# Side-chain swaps in a minibinder against a DUF1491 family protein

The target is a bacterial protein of the DUF1491 family, or possibly one domain of it.

Target sequence: MDDRLPAHVWIEAEISKCQAKGLSVYYINKGSLTGGTLLLKINGLGNGFRILTQIRDLDGNLSWMDALGEGDLEEREIDRYISRSIERDPDIWAIEIEDKTLKNPFEENKGDEYE

The starting design is a minibinder of 84 residues: SPALNPENIDPEAAIIYIHFLQDELADLRQQMRALRSGAGGLSSAARRREYEIVLRAYDEVREELREVLEALRAAHRERRRARQ

Structure prediction before any mutation:
């Protein structure tokens, strides 16, 4: 039996951590209370954009992937992708985070990606 | 298995398929957990055989997910080059 928190509880905890770091965070869509895929739009405030989807790796562990690839993404491309994704599955969660570094703040505190 | 070609893959469709495969893996893991716990009234031999069947399916789906992820990453690299 999995001990995972319901999606809405886990997501609120991550948002609170971002806000404590001074990041602005906005819901684009609130999804299923217990589950659903999470999309993160990272707005670099002039430094570009990212669109990340939460996936599970080959061992079932949560991981992140740039959904449309890296590089020069226009905000309009990302917004259309999010809109189509919500249309296909209204249970997904979509969140916008403003962060000039374009880093993914939802990565685990203990799991430093490079350390 | 389908031929996955980075030059032809649609990244949005690939993400949808990845999520589908992940859901299948989660279901297969749940089935294996249930068989290990002994729920369901099967004999020990029947449970072992069923576990082996589910494990083979799990390995096949896991391999397909690996291939799709590699193809998507390659497609992202190709798209980045074409933009330059």
């Amino acid at each position: 039996m999995d001990d995972r928190l319901p999606a809405h509880v886990w997501i609120e905890a991550e948002i609170s951590k971002c806000q404590a770091k001074g990041l602005s965070v906005y819901y684009i869509n609130k999804g299923s209370l217990t589950g659903g895929t999470l999309l993160l739009k990272i707005n670099g405030l002039g430094n570009g954009f990212r669109i990340l989807t939460q996936i599970r790796d080959l061992d079932g562990n949560l991981s992140w992937m740039d959904a449309l690839g890296e590089g020069d993404l226009e905000e309009r491309e990302i917004d259309r992708y999010i809109s189509r994704s919500i249309e296909r599955d209204p249970d997904i969660w979509a969140i916008e985070i403003e962060d000039k570094t374009l880093k993914n703040p939802f990565e685990e505190n203990k799991g430093d990606e490079y350390e | 298995s389908p031929a996955l070609n980075p030059e032809n893959i649609d990244p949005e469709a690939a993400i949808i398929y990845i999520h589908f495969l992940q859901d299948e893996l989660a279901d297969l893991r749940q089935q294996m957990r249930a068989l290990r716990s002994g729920a369901g009234g099967l004999s020990s031999a029947a449970r072992r055989r069923e576990y082996e069947i589910v494990l083979r399916a799990y390995d096949e789906v896991r391999e397909e997910l690996r291939e799709v992820l590699e193809a998507l990453r390659a497609a992202h690299r190709e798209r980045r080059r074409a933009r330059q």

The site spans target strands carrying T53, I55, R56 and M65, loops carrying L58, D59 and A67 to E70, and a helix presenting Y81, R84 and R88. The binder's first helix meets the target's helix and strands, while its second lies against target M65 and the loops.

All structures and outcomes here are computed predictions, and none is measured. Each round applies swaps to the incumbent, the best binder so far, and they are carried forward only where stated.

## Round 1: P11I + R33K + H76W

Here P11I + R33K + H76W is examined, and predicted binding is greatly diminished. In the incumbent, binder H76 rests against target L68 and G69 and hydrogen-bonds to the G69 backbone. Binder P11 grazes target A67, and binder R33 has no regular partner. The variant cannot be placed reliably, so its contacts offer no explanation.

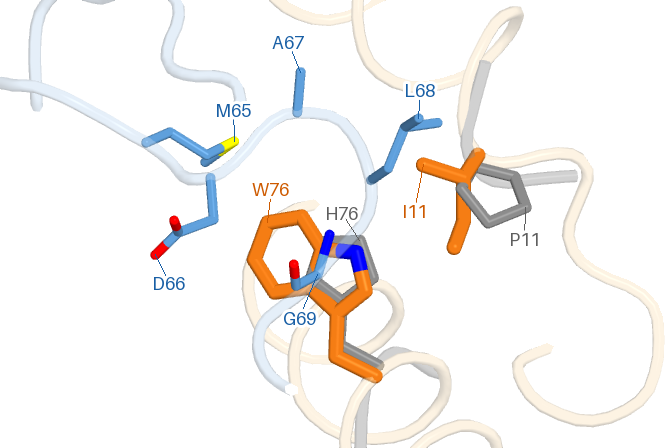
H76W and P11I beside target M65 to G69, with old side chains gray, new ones orange and target residues blue. Each close-up shows one of several predicted models, with close polar atoms joined by dashes; the discussion ignores those that don't recur across predictions.

## Round 2: E12D + I18F + R29K

With E12D + I18F + R29K, modelled binding deteriorates sharply relative to the incumbent. Binder E12 originally touches target Y81 and forms salt bridges with R84 and R88, whereas binder I18 and R29 only skim the surface. Aspartate has less reach and phenylalanine more bulk, but no dependable complex emerges to show whether either matters.

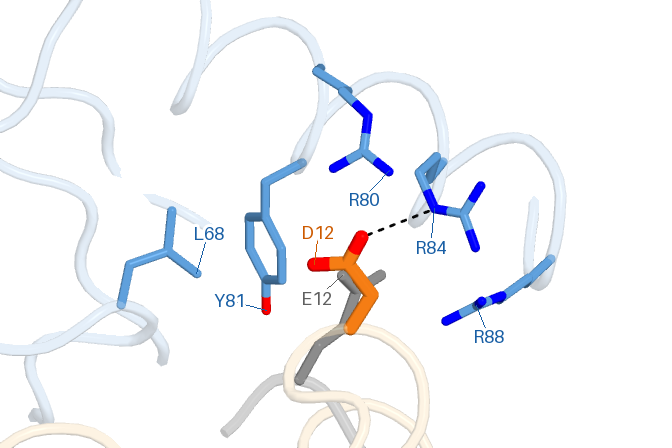
E12D near target Y81, R84 and R88.

## Round 3: E70R + H76L

Predicted engagement of the target by the E70R + H76L variant wanes. Binder E70 has no lasting contact to lose, although its swap reverses a charge. Leucine cannot reproduce a histidine side chain's hydrogen bond to target G69. The variant's position is uncertain, and the two effects cannot be separated.

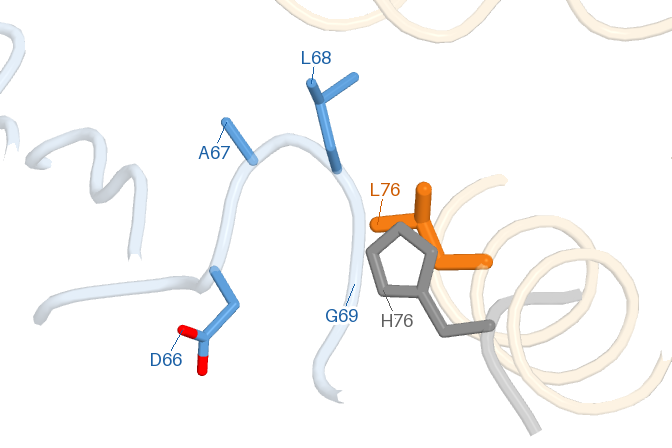
H76L beside target D66 to G69.

## Round 4: I18Y

Following I18Y, the complex shows severely impaired binding in the prediction. Binder I18, on the first helix, only brushes target I55, yet replacing it leaves no credible docking arrangement. The space beside this strand may suit an aliphatic side chain better than a large ring with a polar tip.

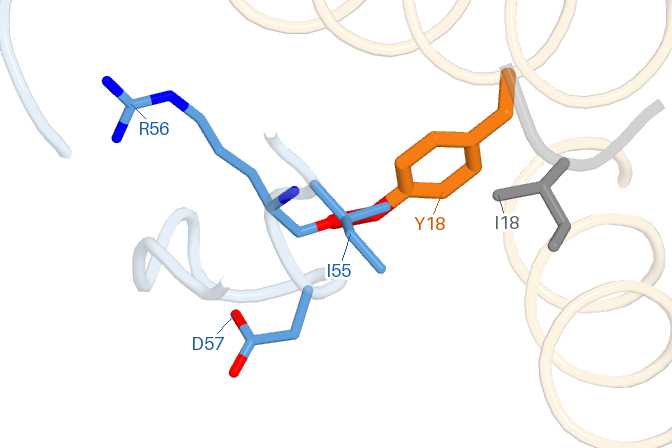
I18Y beside target I55, R56 and D57.

## Round 5: Q22R + L65I + H76F

It is Q22R + L65I + H76F that is assessed here, and its expected binding is far weaker than the incumbent's. The swaps alter the binder's partners for target R56, L58 and G69, respectively. An arginine facing target R56 could be repelled, but this remains conjecture without a trustworthy structure.

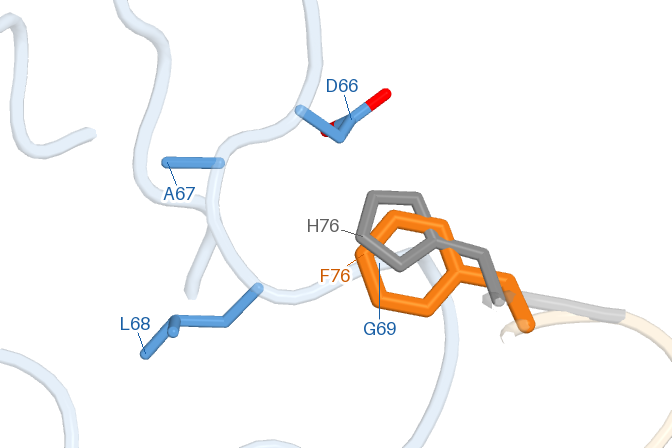
H76F near target D66 to G69, with the variant overlaid on the earlier pose.

## Round 6: H76K

Here H76K is examined alone, and computed binding is diminished. The variant finds no well-defined placement. A flexible, charged lysine may fit against target L68 and G69 less readily than the compact histidine does.

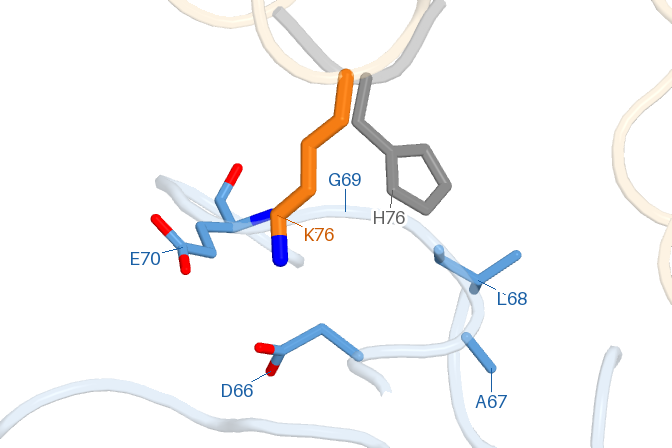
H76K near target D66 to E70, with the variant overlaid on the earlier pose.

## Round 7: E12L

With E12L, predicted binding improves greatly over the incumbent. Binder position 12 gives up its salt bridges and lies against target Y81, R84 and S85. Nearby, binder D10 takes up a salt bridge with target R84, and binder P11 meets target L68. Leucine plausibly suits the tyrosine ring and the aliphatic stem of the arginine, while its neighbour pairs with the charge. E12L is carried forward.

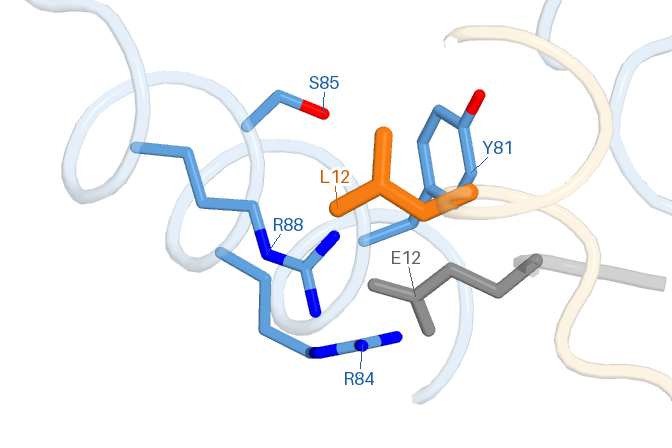
E12L beside target Y81, R84, S85 and R88.

## Round 8: D10Q + Q22E + H76I

Modelled engagement by the D10Q + Q22E + H76I variant falls steeply. D10Q removes the charge that pairs with target R84. Q22E and H76I remove side-chain donors at positions that bond to the target backbone, at R56 and D57 and at A67 and G69, respectively. Any of these could contribute, as the new geometry is unresolved.

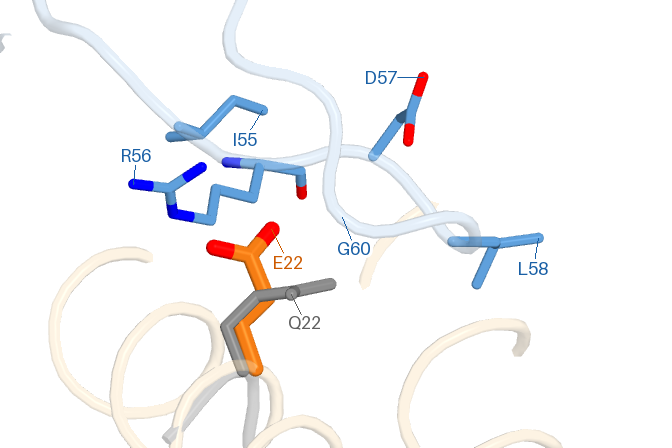
Q22E near target I55 to L58 and G60, with the variant overlaid on the earlier pose.

## Round 9: L12E + Q22N + L69M

Following L12E + Q22N + L69M, the complex shows improved predicted binding. Binder E12 recovers its salt bridges as D10 loses its own, and the shorter N22 still bonds to the backbone of target R56. Binder position 69 exchanges packing against target L58 for glancing contact with I55 and M65. Binder I18 now reaches target M65, and binder H19 hydrogen-bonds to target T53. This round alone credits no single swap, and all three enter the incumbent.

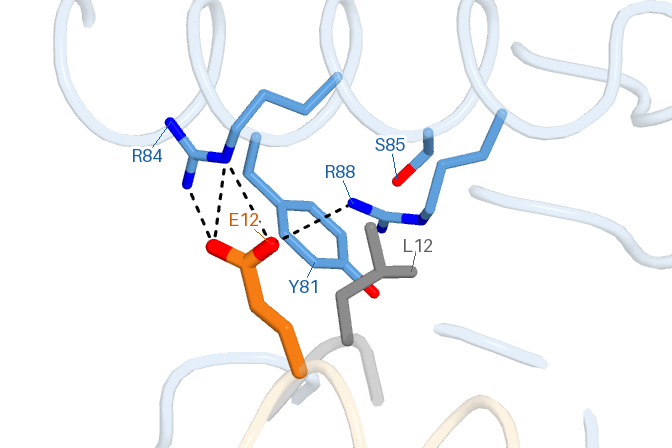
L12E beside target Y81, R84, S85 and R88.

## Round 10: Q30R

It is Q30R that is assessed here, and its computed binding is on par with the incumbent's. Neither side chain holds a contact with the target. Binder I15 and M69 gain some packing, to no evident benefit, and the swap is set aside.

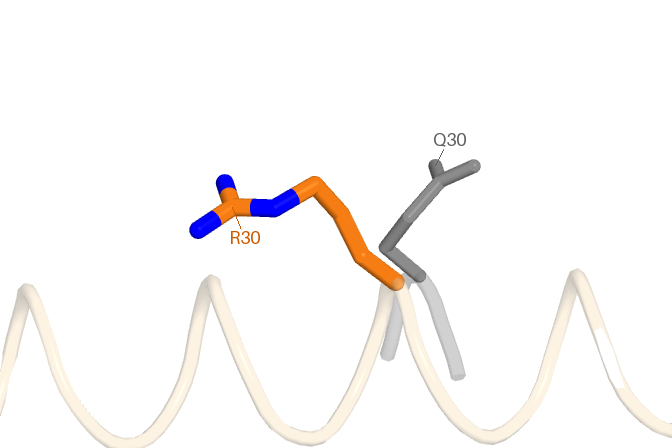
Q30R, with no target residue close enough to draw.

## Round 11: N22Q

Here N22Q is examined, and predicted binding is greatly diminished. Glutamine keeps the backbone bond to target R56 and adds contact with I55. However, binder I18 loses target I55 and M65, and binder H76 loses its bond to target A67. The extra methylene may shift how the binder sits. This reversal isolates asparagine as valuable in the present design.

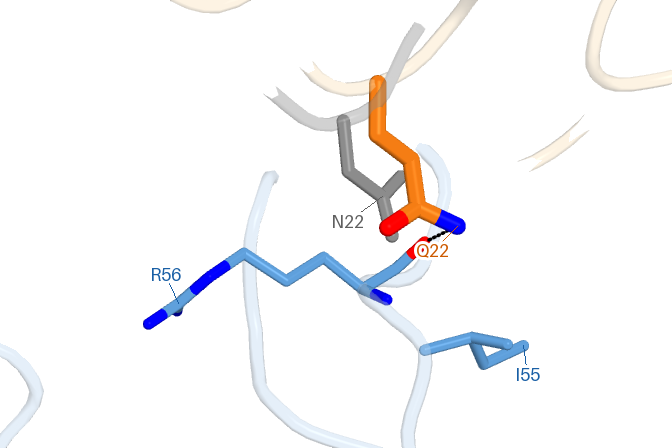
N22Q beside target I55 and R56.

## Round 12: I15V + H76D + R79L

With I15V + H76D + R79L, expected binding deteriorates sharply. The smaller binder V15 only skims target A67, where isoleucine packs. Binder D76 brings a negative charge close to target E70, and R79L removes a salt bridge with target E77. Looser packing and poorer charge matching are both plausible causes.

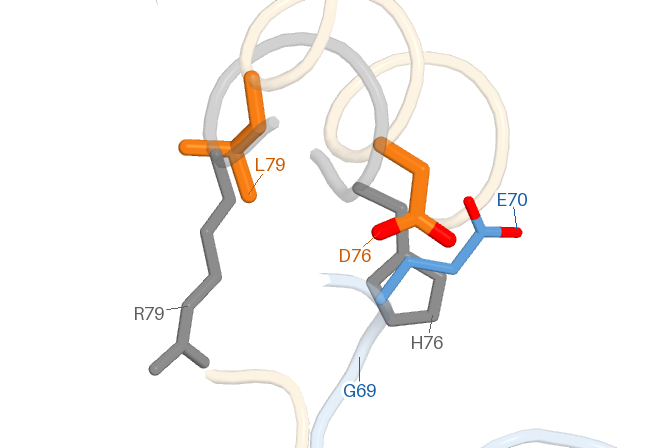
H76D and R79L near target G69 and E70, with the old binder overlaid on the new pose.

## Round 13: R66V + L72W + R83M

Predicted engagement by the R66V + L72W + R83M variant drops steeply. Binder V66 retains contact with target L58, and binder W72 spreads from target M65 onto D66 and G69. Hydrogen bonds from binder positions 83 and 76 to the target backbone disappear. Their loss, or crowding by tryptophan, may outweigh the broader packing.

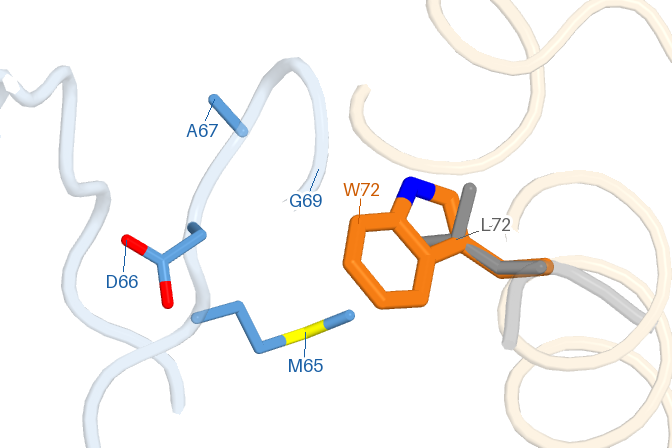
L72W beside target M65, D66, A67 and G69.

## Round 14: E12L + H76L

Following E12L + H76L, the complex shows improved modelled binding. Binder L12 nestles against target Y81, R84, S85 and R88, and the contacts of binder D10 and P11 return. Binder L76 keeps the packing against target L68 and G69 without a hydrogen bond. Both swaps are carried forward, although H76L is never tried alone and may simply be tolerated.

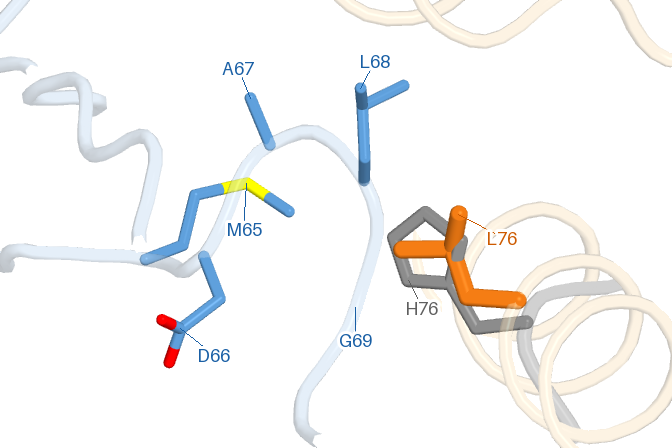
H76L beside target M65 to G69.

## Round 15: H19F + R62Y + R80N

It is H19F + R62Y + R80N that is assessed here, and its predicted binding is far weaker than the incumbent's. Phenylalanine cannot supply binder H19's hydrogen bond to the target Q54 backbone, nor tyrosine binder R62's salt bridge with target D59. R80N shortens a side chain that rests on target E70. No reliable arrangement is found, and the cause stays undivided among the swaps.

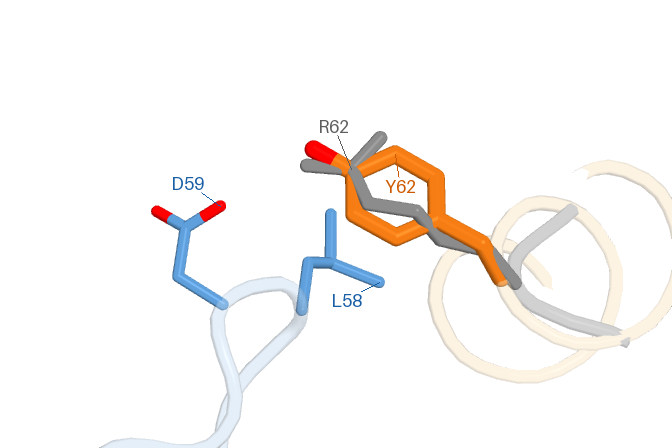
R62Y near target L58 and D59, with the variant overlaid on the earlier pose.

## Round 16: P2V + Q30R

Here P2V + Q30R is examined, and computed binding is essentially unaffected. Binder position 2, in the opening loop, and position 30, on the first helix, lack persistent target contacts both before and after. The incumbent stands.

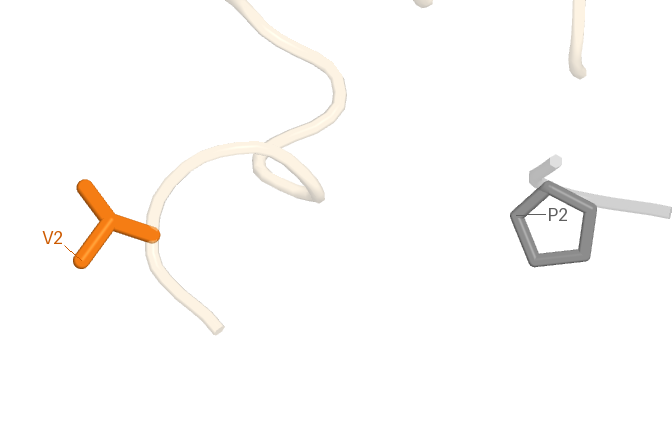
P2V, with the old binder overlaid on the new pose and no target residue close enough to draw.

## Round 17: L72Y

With L72Y, predicted binding deteriorates greatly. Tyrosine stays against target M65 and adds a hydrogen bond to the A67 backbone. Meanwhile, binder P11 loses target L68, and binder R83 gives up its bond to target E70 while replacing binder R79 as the partner of target E77. A large ring here seems to disturb the surrounding contacts, a reading consistent with the tryptophan variant.

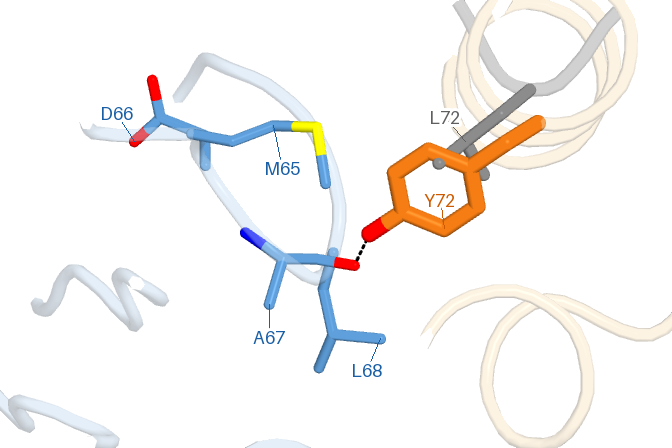
L72Y beside target M65 to L68.

## Round 18: R73Y

Expected engagement by the R73Y variant wanes. Binder R73 has no stable partner, whereas tyrosine reaches target M65. Binder H19 loses target T37, but salt bridges are gained elsewhere, so the contacts do not readily explain the decline.

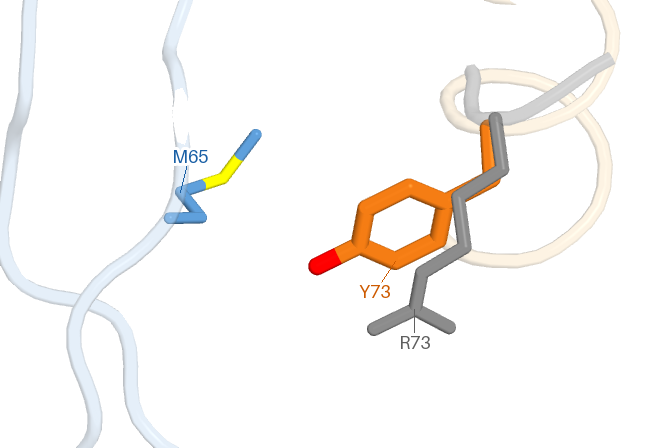
R73Y beside target M65.

## Round 19: A26T

Following A26T, the complex shows roughly unchanged predicted binding. Binder A26 makes no consistent contact, and threonine only grazes target R56, apparently too lightly to matter. The swap is not retained.

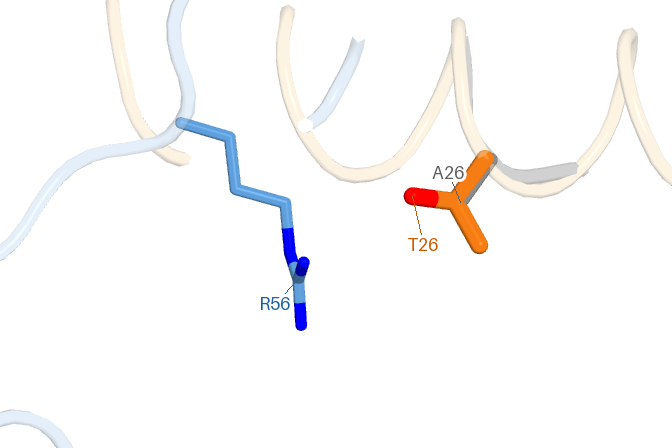
A26T beside target R56.

## The resulting design: E12L + Q22N + L69M + H76L

The best design overall is the incumbent from round 14. It is predicted to bind far better than the start, and its interface is modelled with confidence.

Final sequence: SPALNPENIDPLAAIIYIHFLNDELADLRQQMRALRSGAGGLSSAARRREYEIVLRAYDEVREELREVMEALRAALRERRRARQ

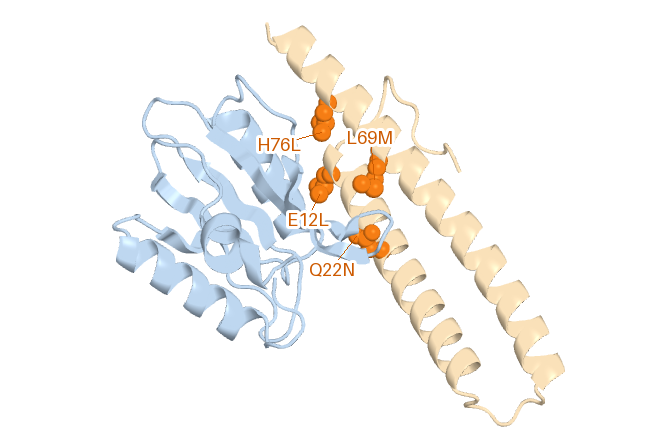
The whole final complex, with the target pale blue, the binder pale orange and side chains that differ from the start as orange spheres.

## What the target wants from a binder

On the binder's first helix, the predictions favour leucine at 12, against target Y81 and the nearby arginines, with binder D10 supplying the salt bridge. They prefer isoleucine to tyrosine at 18, beside target I55, and asparagine to glutamine at 22, against the target R56 backbone. On the second helix, they prefer leucine to tyrosine at 72, over target M65. Single swaps support the choices at all four positions.

Other preferences are less certain. Binder position 76 accommodates histidine or, alongside L12, leucine, while lysine fares worse. Binder I15 supplies packing, H19 a backbone hydrogen bond, and R62, R79 and R83 polar links to the target's acidic side chains and loop backbone. These are altered only in combinations, all unfavourable, so retaining them is the cautious choice. M69 has no demonstrated benefit of its own, and the swaps at binder positions 2, 26 and 30 make little difference.

Overall, the predictions favour modestly sized aliphatic side chains and a short amide near the target backbone. They weigh against large aromatic rings at binder positions 18, 72 and 73, even where a ring adds contacts.